# Designing a minibinder for a DUF393 domain-containing protein

An arginine beside a tryptophan, positive charge against a greasy ring, is the landmark of this site. The target is a DUF393 domain-containing protein from unclassified Candidatus Xiphinematobacter, possibly a single domain of it. Every structure and binding verdict here is computed, not measured.

Target sequence: MSTSLTILPYPLLIFDGDCRFCQRQVLRWRRVTGDRVFYIPYQSIIVDREYLGVSRQEFESSIQLLESKRKHRRQGADAVLHALACGDRIWRGFATLYDRCPAFASASELLYRVVARARGVLL

Starting binder, 86 residues: MEEEKEAIKKAVLFFIGMGEDFVEEILEKRGPSPKLERAYRRFRRESRAVRKRLEEGDDPEKALFKFFFAVMRFFVEAISLYRERR

The binder meets the target through helices 1 and 3. Each candidate adds one mutation to the current lead, the best design so far, and is compared with it.

## Candidate 1

Q: Binder G17, in helix 1, hydrogen-bonds through its backbone to target R28. What does G17→D do?

A: Predicted affinity rises, and this becomes the current lead. The aspartate forms a salt bridge with target R28, probably supplying charge pairing that glycine cannot. Binder F22 also gains contact with target V115, and binder R30 with target V121 and L122.

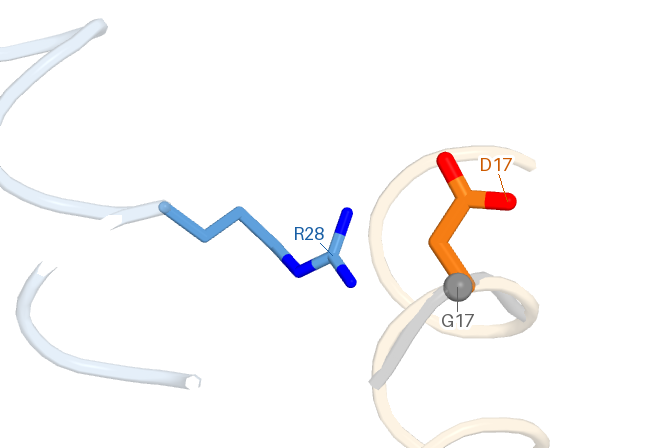
G17→D beside target R28, with the old side chain gray, the new one orange and target residues blue. Only one of the repeated predictions is pictured each time, with dashes for its possible hydrogen bonds; the text goes by what most predictions agree on, which may be fewer bonds.

## Candidate 2

Q: Binder Y82, in helix 3, only grazes target V121. How does Y82→K fare?

A: It underperforms in silico. The lysine rests against V121 and hydrogen-bonds to its backbone, but binder R30 loses its backbone bonds to target V121 and L122, and binder F22 leaves target L123. Those losses may outweigh the gain.

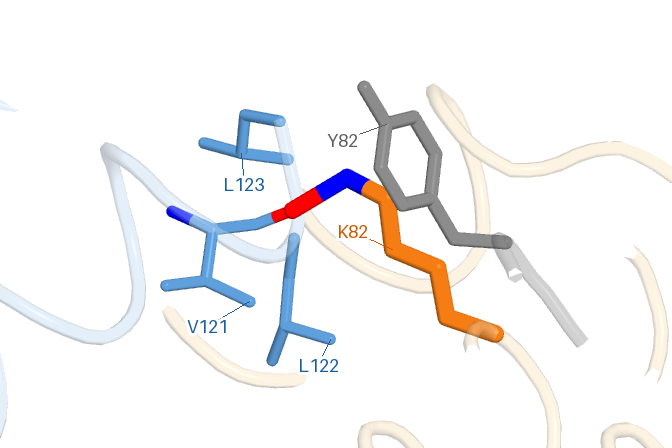
Y82→K with target V121, L122 and L123.

## Candidate 3

Q: Binder I26, in helix 1, sits against target L122 and L123. What follows from I26→M?

A: The mutation is expected to reduce affinity. Methionine keeps only L122, which itself loses contact with binder A78. Branched isoleucine seems to fit these leucines better than a flexible chain does.

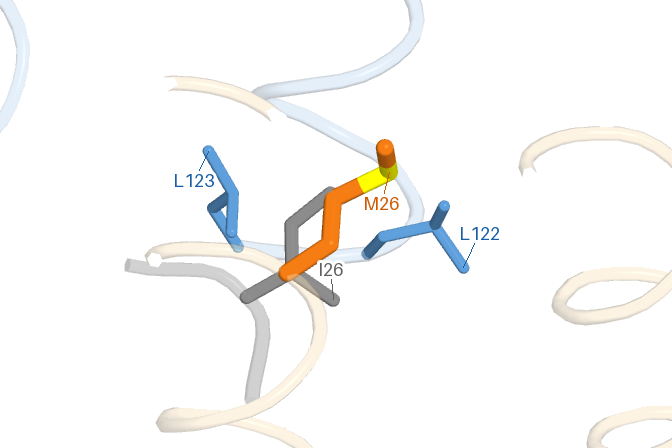
I26→M with target L122 and L123.

## Candidate 4

Q: Binder I8, in helix 1, brushes target I90. Does I8→M matter?

A: It is predicted to be harmless, and the current lead stays. Methionine reaches target F94, apparently trading one peripheral hydrophobic contact for another.

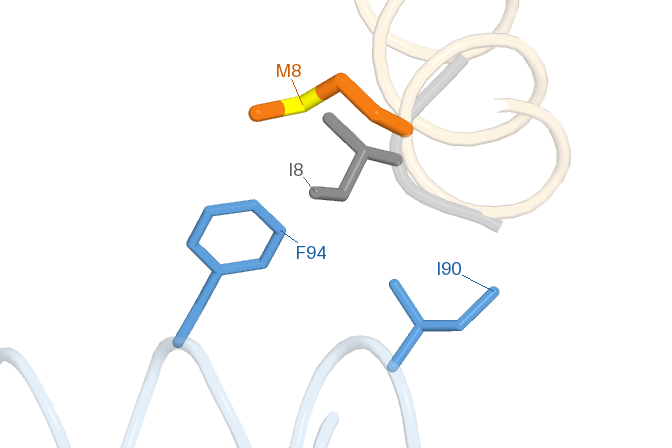
I8→M with target I90 and F94.

## Candidate 5

Q: Binder R30, in helix 1, lies against target L122 and hydrogen-bonds to the backbone of V121 and L122. What about R30→Y?

A: Predicted affinity holds steady, so the mutation is not kept. Tyrosine retains both the packing and the hydrogen bond at L122, suggesting that a positive charge is optional here. Among other shifts, binder K29 gains a bond to that same backbone.

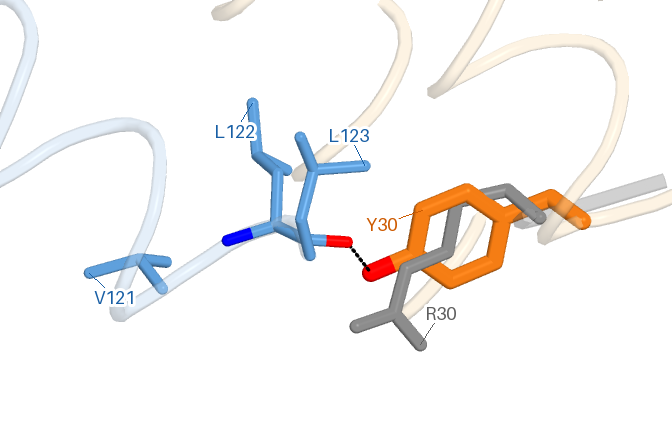
R30→Y with target V121, L122 and L123.

## Candidate 6

Q: Binder I79, in helix 3, contacts target L122. How does I79→Y compare?

A: It is predicted to be tolerated, without displacing the current lead. The new ring and binder Y82 settle on target V121, while binder R30 and A78 lose their packing against L122. The gains and losses may cancel.

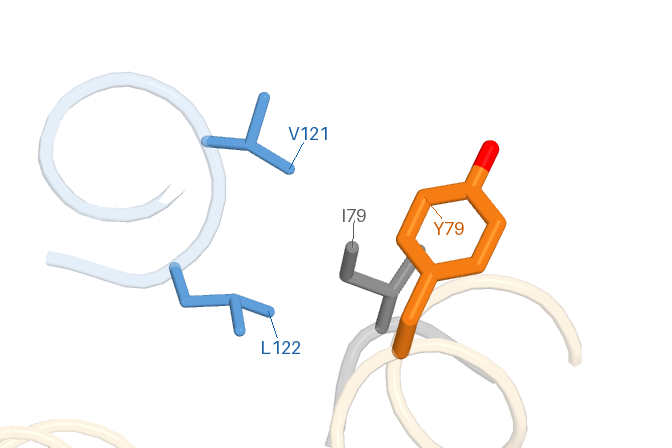
I79→Y with target V121 and L122.

## Candidate 7

Q: Binder M18, in helix 1, nestles among target Q25, R28 and W29. What is the effect of M18→L?

A: Predicted affinity falls sharply. No reliable bound arrangement emerges, so the new contacts are unknown. Perhaps this spot needs methionine's slender, flexible chain and cannot take a branch.

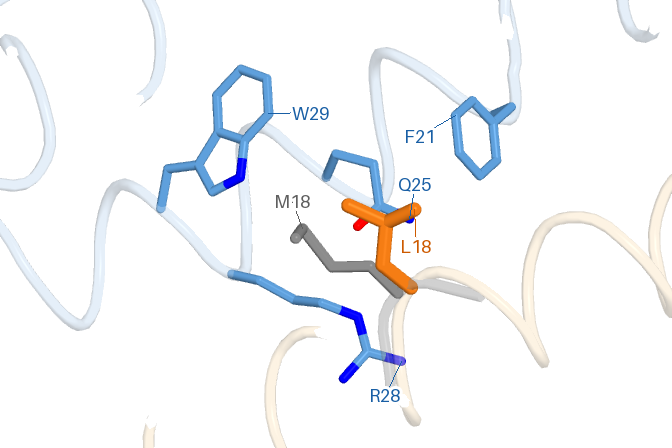
M18→L with target F21, Q25, R28 and W29.

## Candidate 8

Q: Binder R30 still bonds to the backbone of target V121 and L122 and leans on the latter. What does R30→L do?

A: The mutation is predicted to be harmful. Leucine hardly reaches L122, and binder F22 and A78 lose contact with target R119 and L122, respectively. Since tyrosine is tolerated, the position probably needs reach and a hydrogen-bond donor.

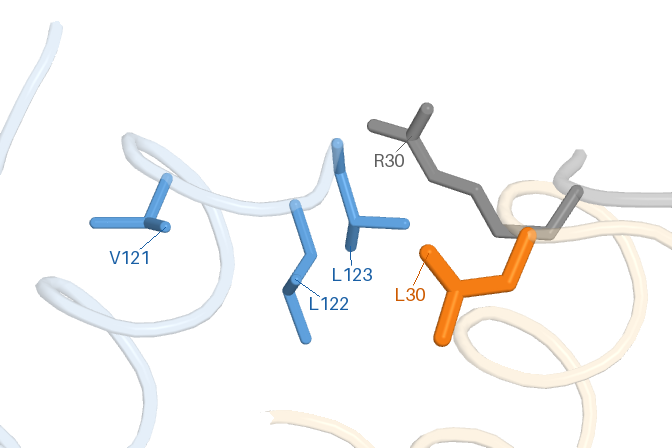
R30→L with target V121, L122 and L123.

## Candidate 9

Q: Binder F75, in helix 3, covers target A118. How does F75→H perform?

A: This candidate underperforms in silico. Histidine still touches A118, but binder F22 loses target R119 and binder R30 its bond to target V121. A polar ring is probably a poor partner for alanine's methyl group.

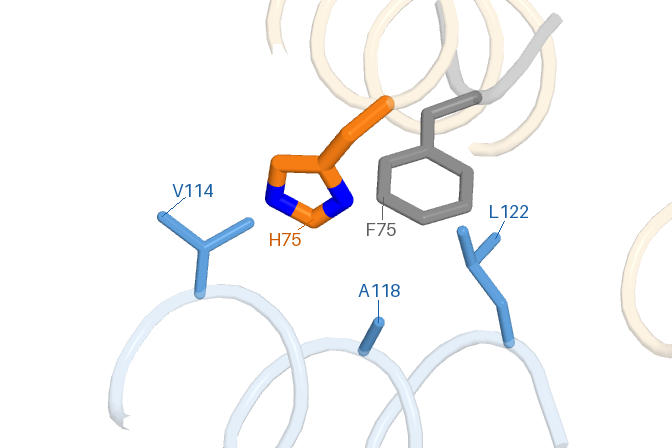
F75→H with target V114, A118 and L122.

## Candidate 10

Q: Binder D21, in helix 1, forms salt bridges with target R24 and R28, hydrogen-bonds to Q25 and presses against F21 and R24. What happens with D21→E?

A: It is predicted to be highly damaging. Glutamate keeps target Q25 and R28 but loses F21 and R24, and binder E24 also loses its salt bridge to R24. With the charge unchanged, the extra methylene likely puts the carboxylate out of register.

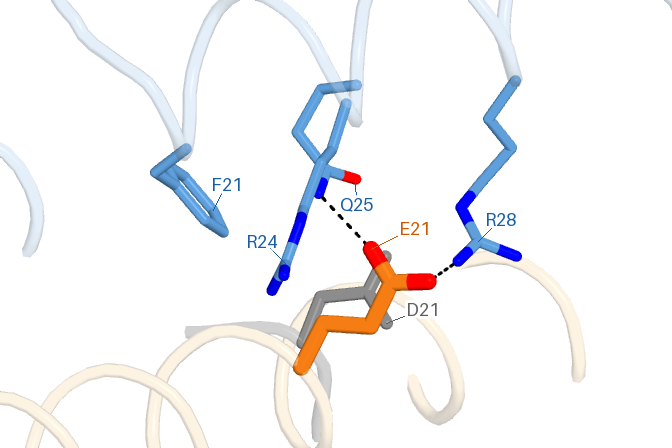
D21→E with target F21, R24, Q25 and R28.

## Candidate 11

Q: Binder E3, early in helix 1, has no lasting contact with the target. What comes of E3→Q?

A: Predicted affinity is essentially unchanged, and the current lead stands. Glutamine finds no steady partner either. Binder R30 loosens its hold on target V121 and L122, at no evident cost.

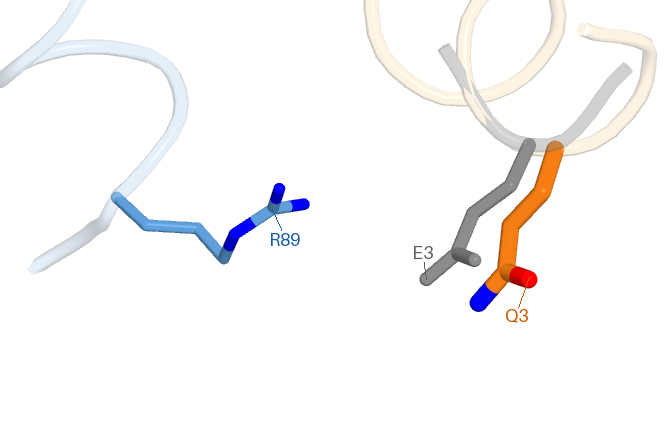
E3→Q with target R89.

## Candidate 12

Q: Binder K29, in helix 1, rests on target L123 and hydrogen-bonds to its backbone. What does K29→R bring?

A: The swap is predicted to be tolerated, but is not carried forward. Arginine makes the same contacts, as suits another long, positive side chain.

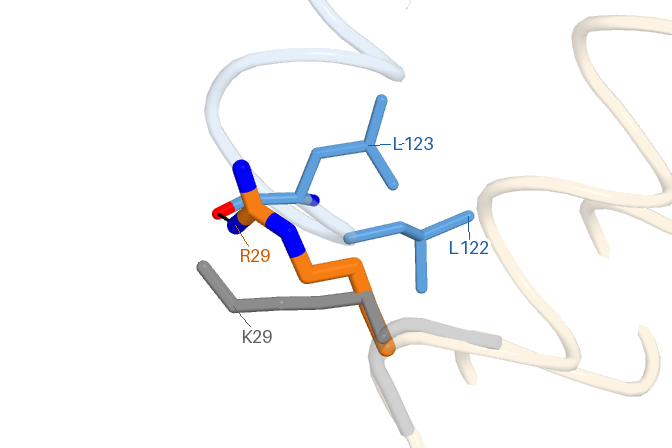
K29→R with target L122 and L123.

## Candidate 13

Q: Binder E28, in helix 1, forms a salt bridge with target R20. How does E28→R fare?

A: It outperforms the current lead in silico and replaces it. The new arginine lies against target R20 despite their like charges. Arginines can stack, and nearby binder E25 may offset the repulsion, but the contacts do not clearly explain the gain.

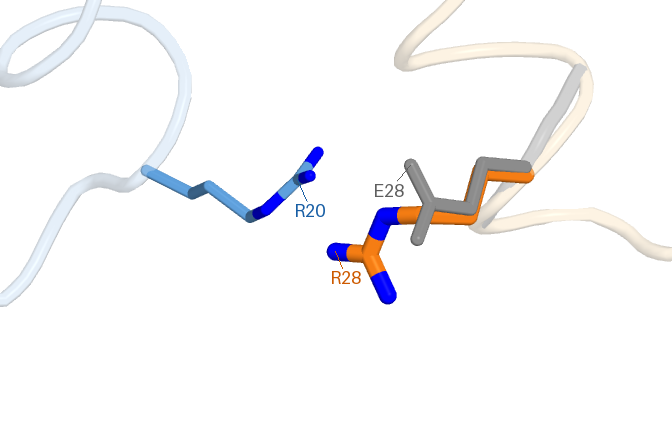
E28→R with target R20.

## Candidate 14

Q: Binder D21 still engages target F21, R24, Q25 and R28. What is the result of D21→W?

A: The mutation is expected to reduce affinity greatly, and the complex cannot be modelled with confidence. Tryptophan removes the charge and adds bulk. Together with the glutamate result, this suggests a site that needs a short acid.

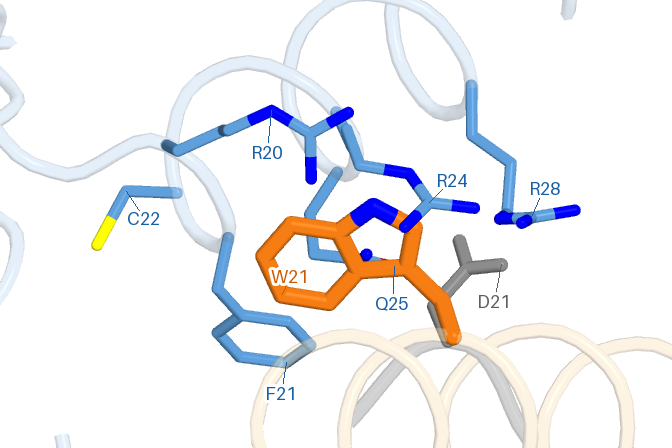
D21→W laid onto the earlier design's pose, with target R20, F21, R24, Q25 and R28.

## Candidate 15

Q: With E28→R now in place, binder K29 still touches target L123 and bonds to its backbone. What does K29→R do in this setting?

A: This time predicted affinity falls. The local contacts persist, and binder F75 and Y82 gain packing on target L122, but binder A78 loses it and binder F22 leaves target R119. The cause is unclear, though a mutation's effect may depend on its neighbours.

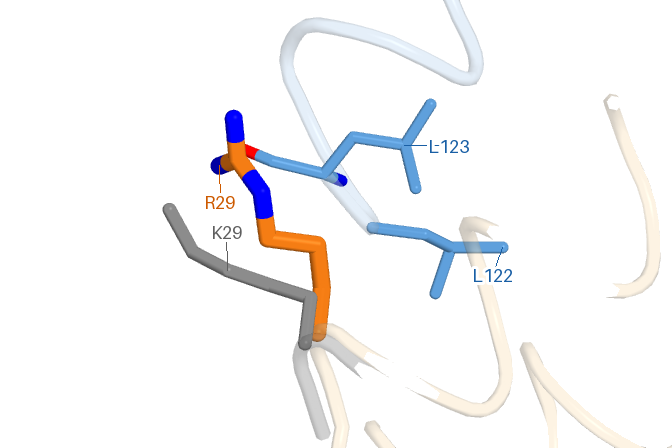
K29→R with target L122 and L123.

## Candidate 16

Q: Binder E25, in helix 1, lies against target R20 and L123 and forms a salt bridge with R20. What about E25→R?

A: It is predicted to be severely harmful, leaving no trustworthy model of the complex. The reversal presumably removes a counter-charge and crowds positive groups among target R20, target R24 and the binder's own R28.

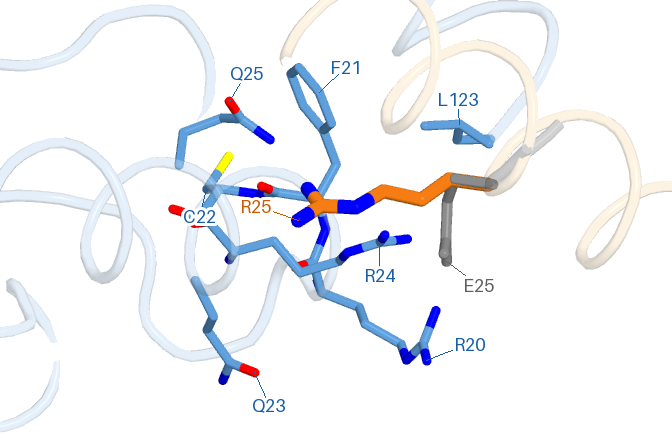
E25→R laid onto the earlier design's pose, with target R20, F21, R24, Q25 and L123.

## Candidate 17

Q: Binder F22, in helix 1, is surrounded by target F21, V115, A118, R119 and L123. How does F22→K perform?

A: Predicted affinity falls steeply, and the binder finds no convincing placement. Lysine would likely bury a positive charge in a largely hydrophobic pocket, next to an arginine.

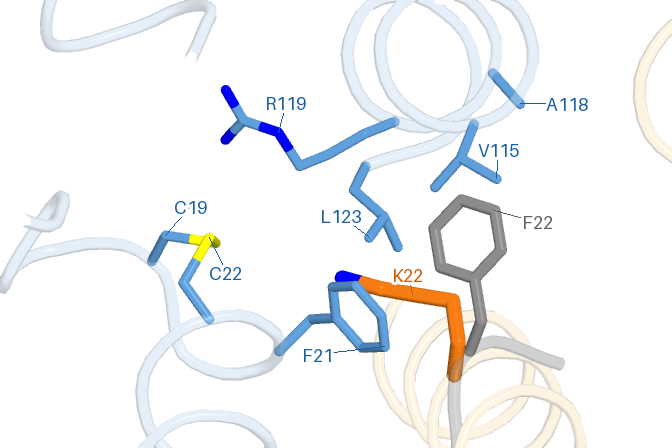
F22→K laid onto the earlier design's pose, with target F21, V115, A118, R119 and L123.

## Candidate 18

Q: Binder F75 still covers target A118. What follows from F75→L?

A: The mutation is expected to enhance affinity and is kept. Leucine holds A118 and binder Y82 now meets target V121 and L122, although binder E24 loses its salt bridge to target R24. Unlike histidine, leucine is nonpolar, and its smaller size may let helix 3 settle closer.

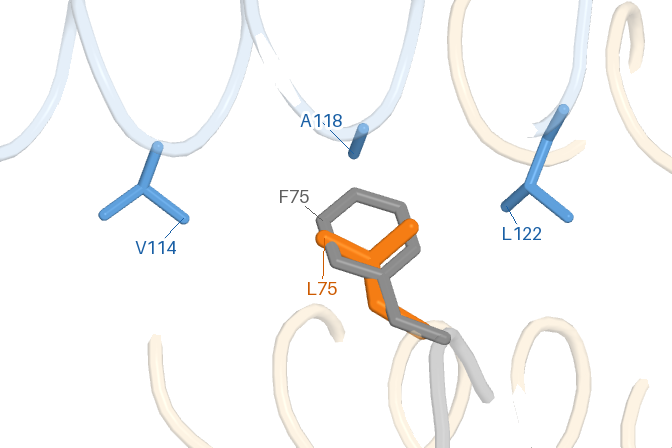
F75→L with target V114, A118 and L122.

## The best design

The best design carries G17→D, E28→R and F75→L. It far outperforms the start in silico, with a confidently predicted interface.

Final sequence: MEEEKEAIKKAVLFFIDMGEDFVEEILRKRGPSPKLERAYRRFRRESRAVRKRLEEGDDPEKALFKFFFAVMRFLVEAISLYRERR

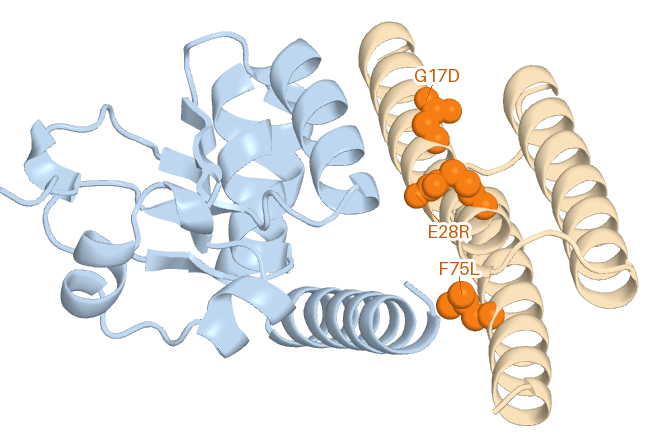
The final complex, with the target pale blue, the binder pale orange and side chains that differ from the start as orange spheres.

## What this target wants

The predictions favor acids facing the target's arginine-rich helix: binder D17 for target R28, a short D21 between target R24 and R28, and E25 for target R20. Binder position 28 is the exception, preferring arginine to glutamate.

They also favor closely fitted hydrophobic side chains: binder M18 by target W29, F22 in the pocket by target F21, I26 on target L122 and L123, and L75 on target A118. Binder F14, never varied, contacts target W29 and W91. Position 30 appears to need a long donor, arginine or tyrosine, to reach the backbone of target L122. Positions 3, 8 and 79 tolerate the changes tried.

The predictions argue most strongly against leucine at binder position 18, larger side chains at 21 and positive charge at 22 or 25. Methionine at 26, leucine at 30, histidine at 75 and lysine at 82 are also disfavored, as is arginine at 29 once position 28 is arginine.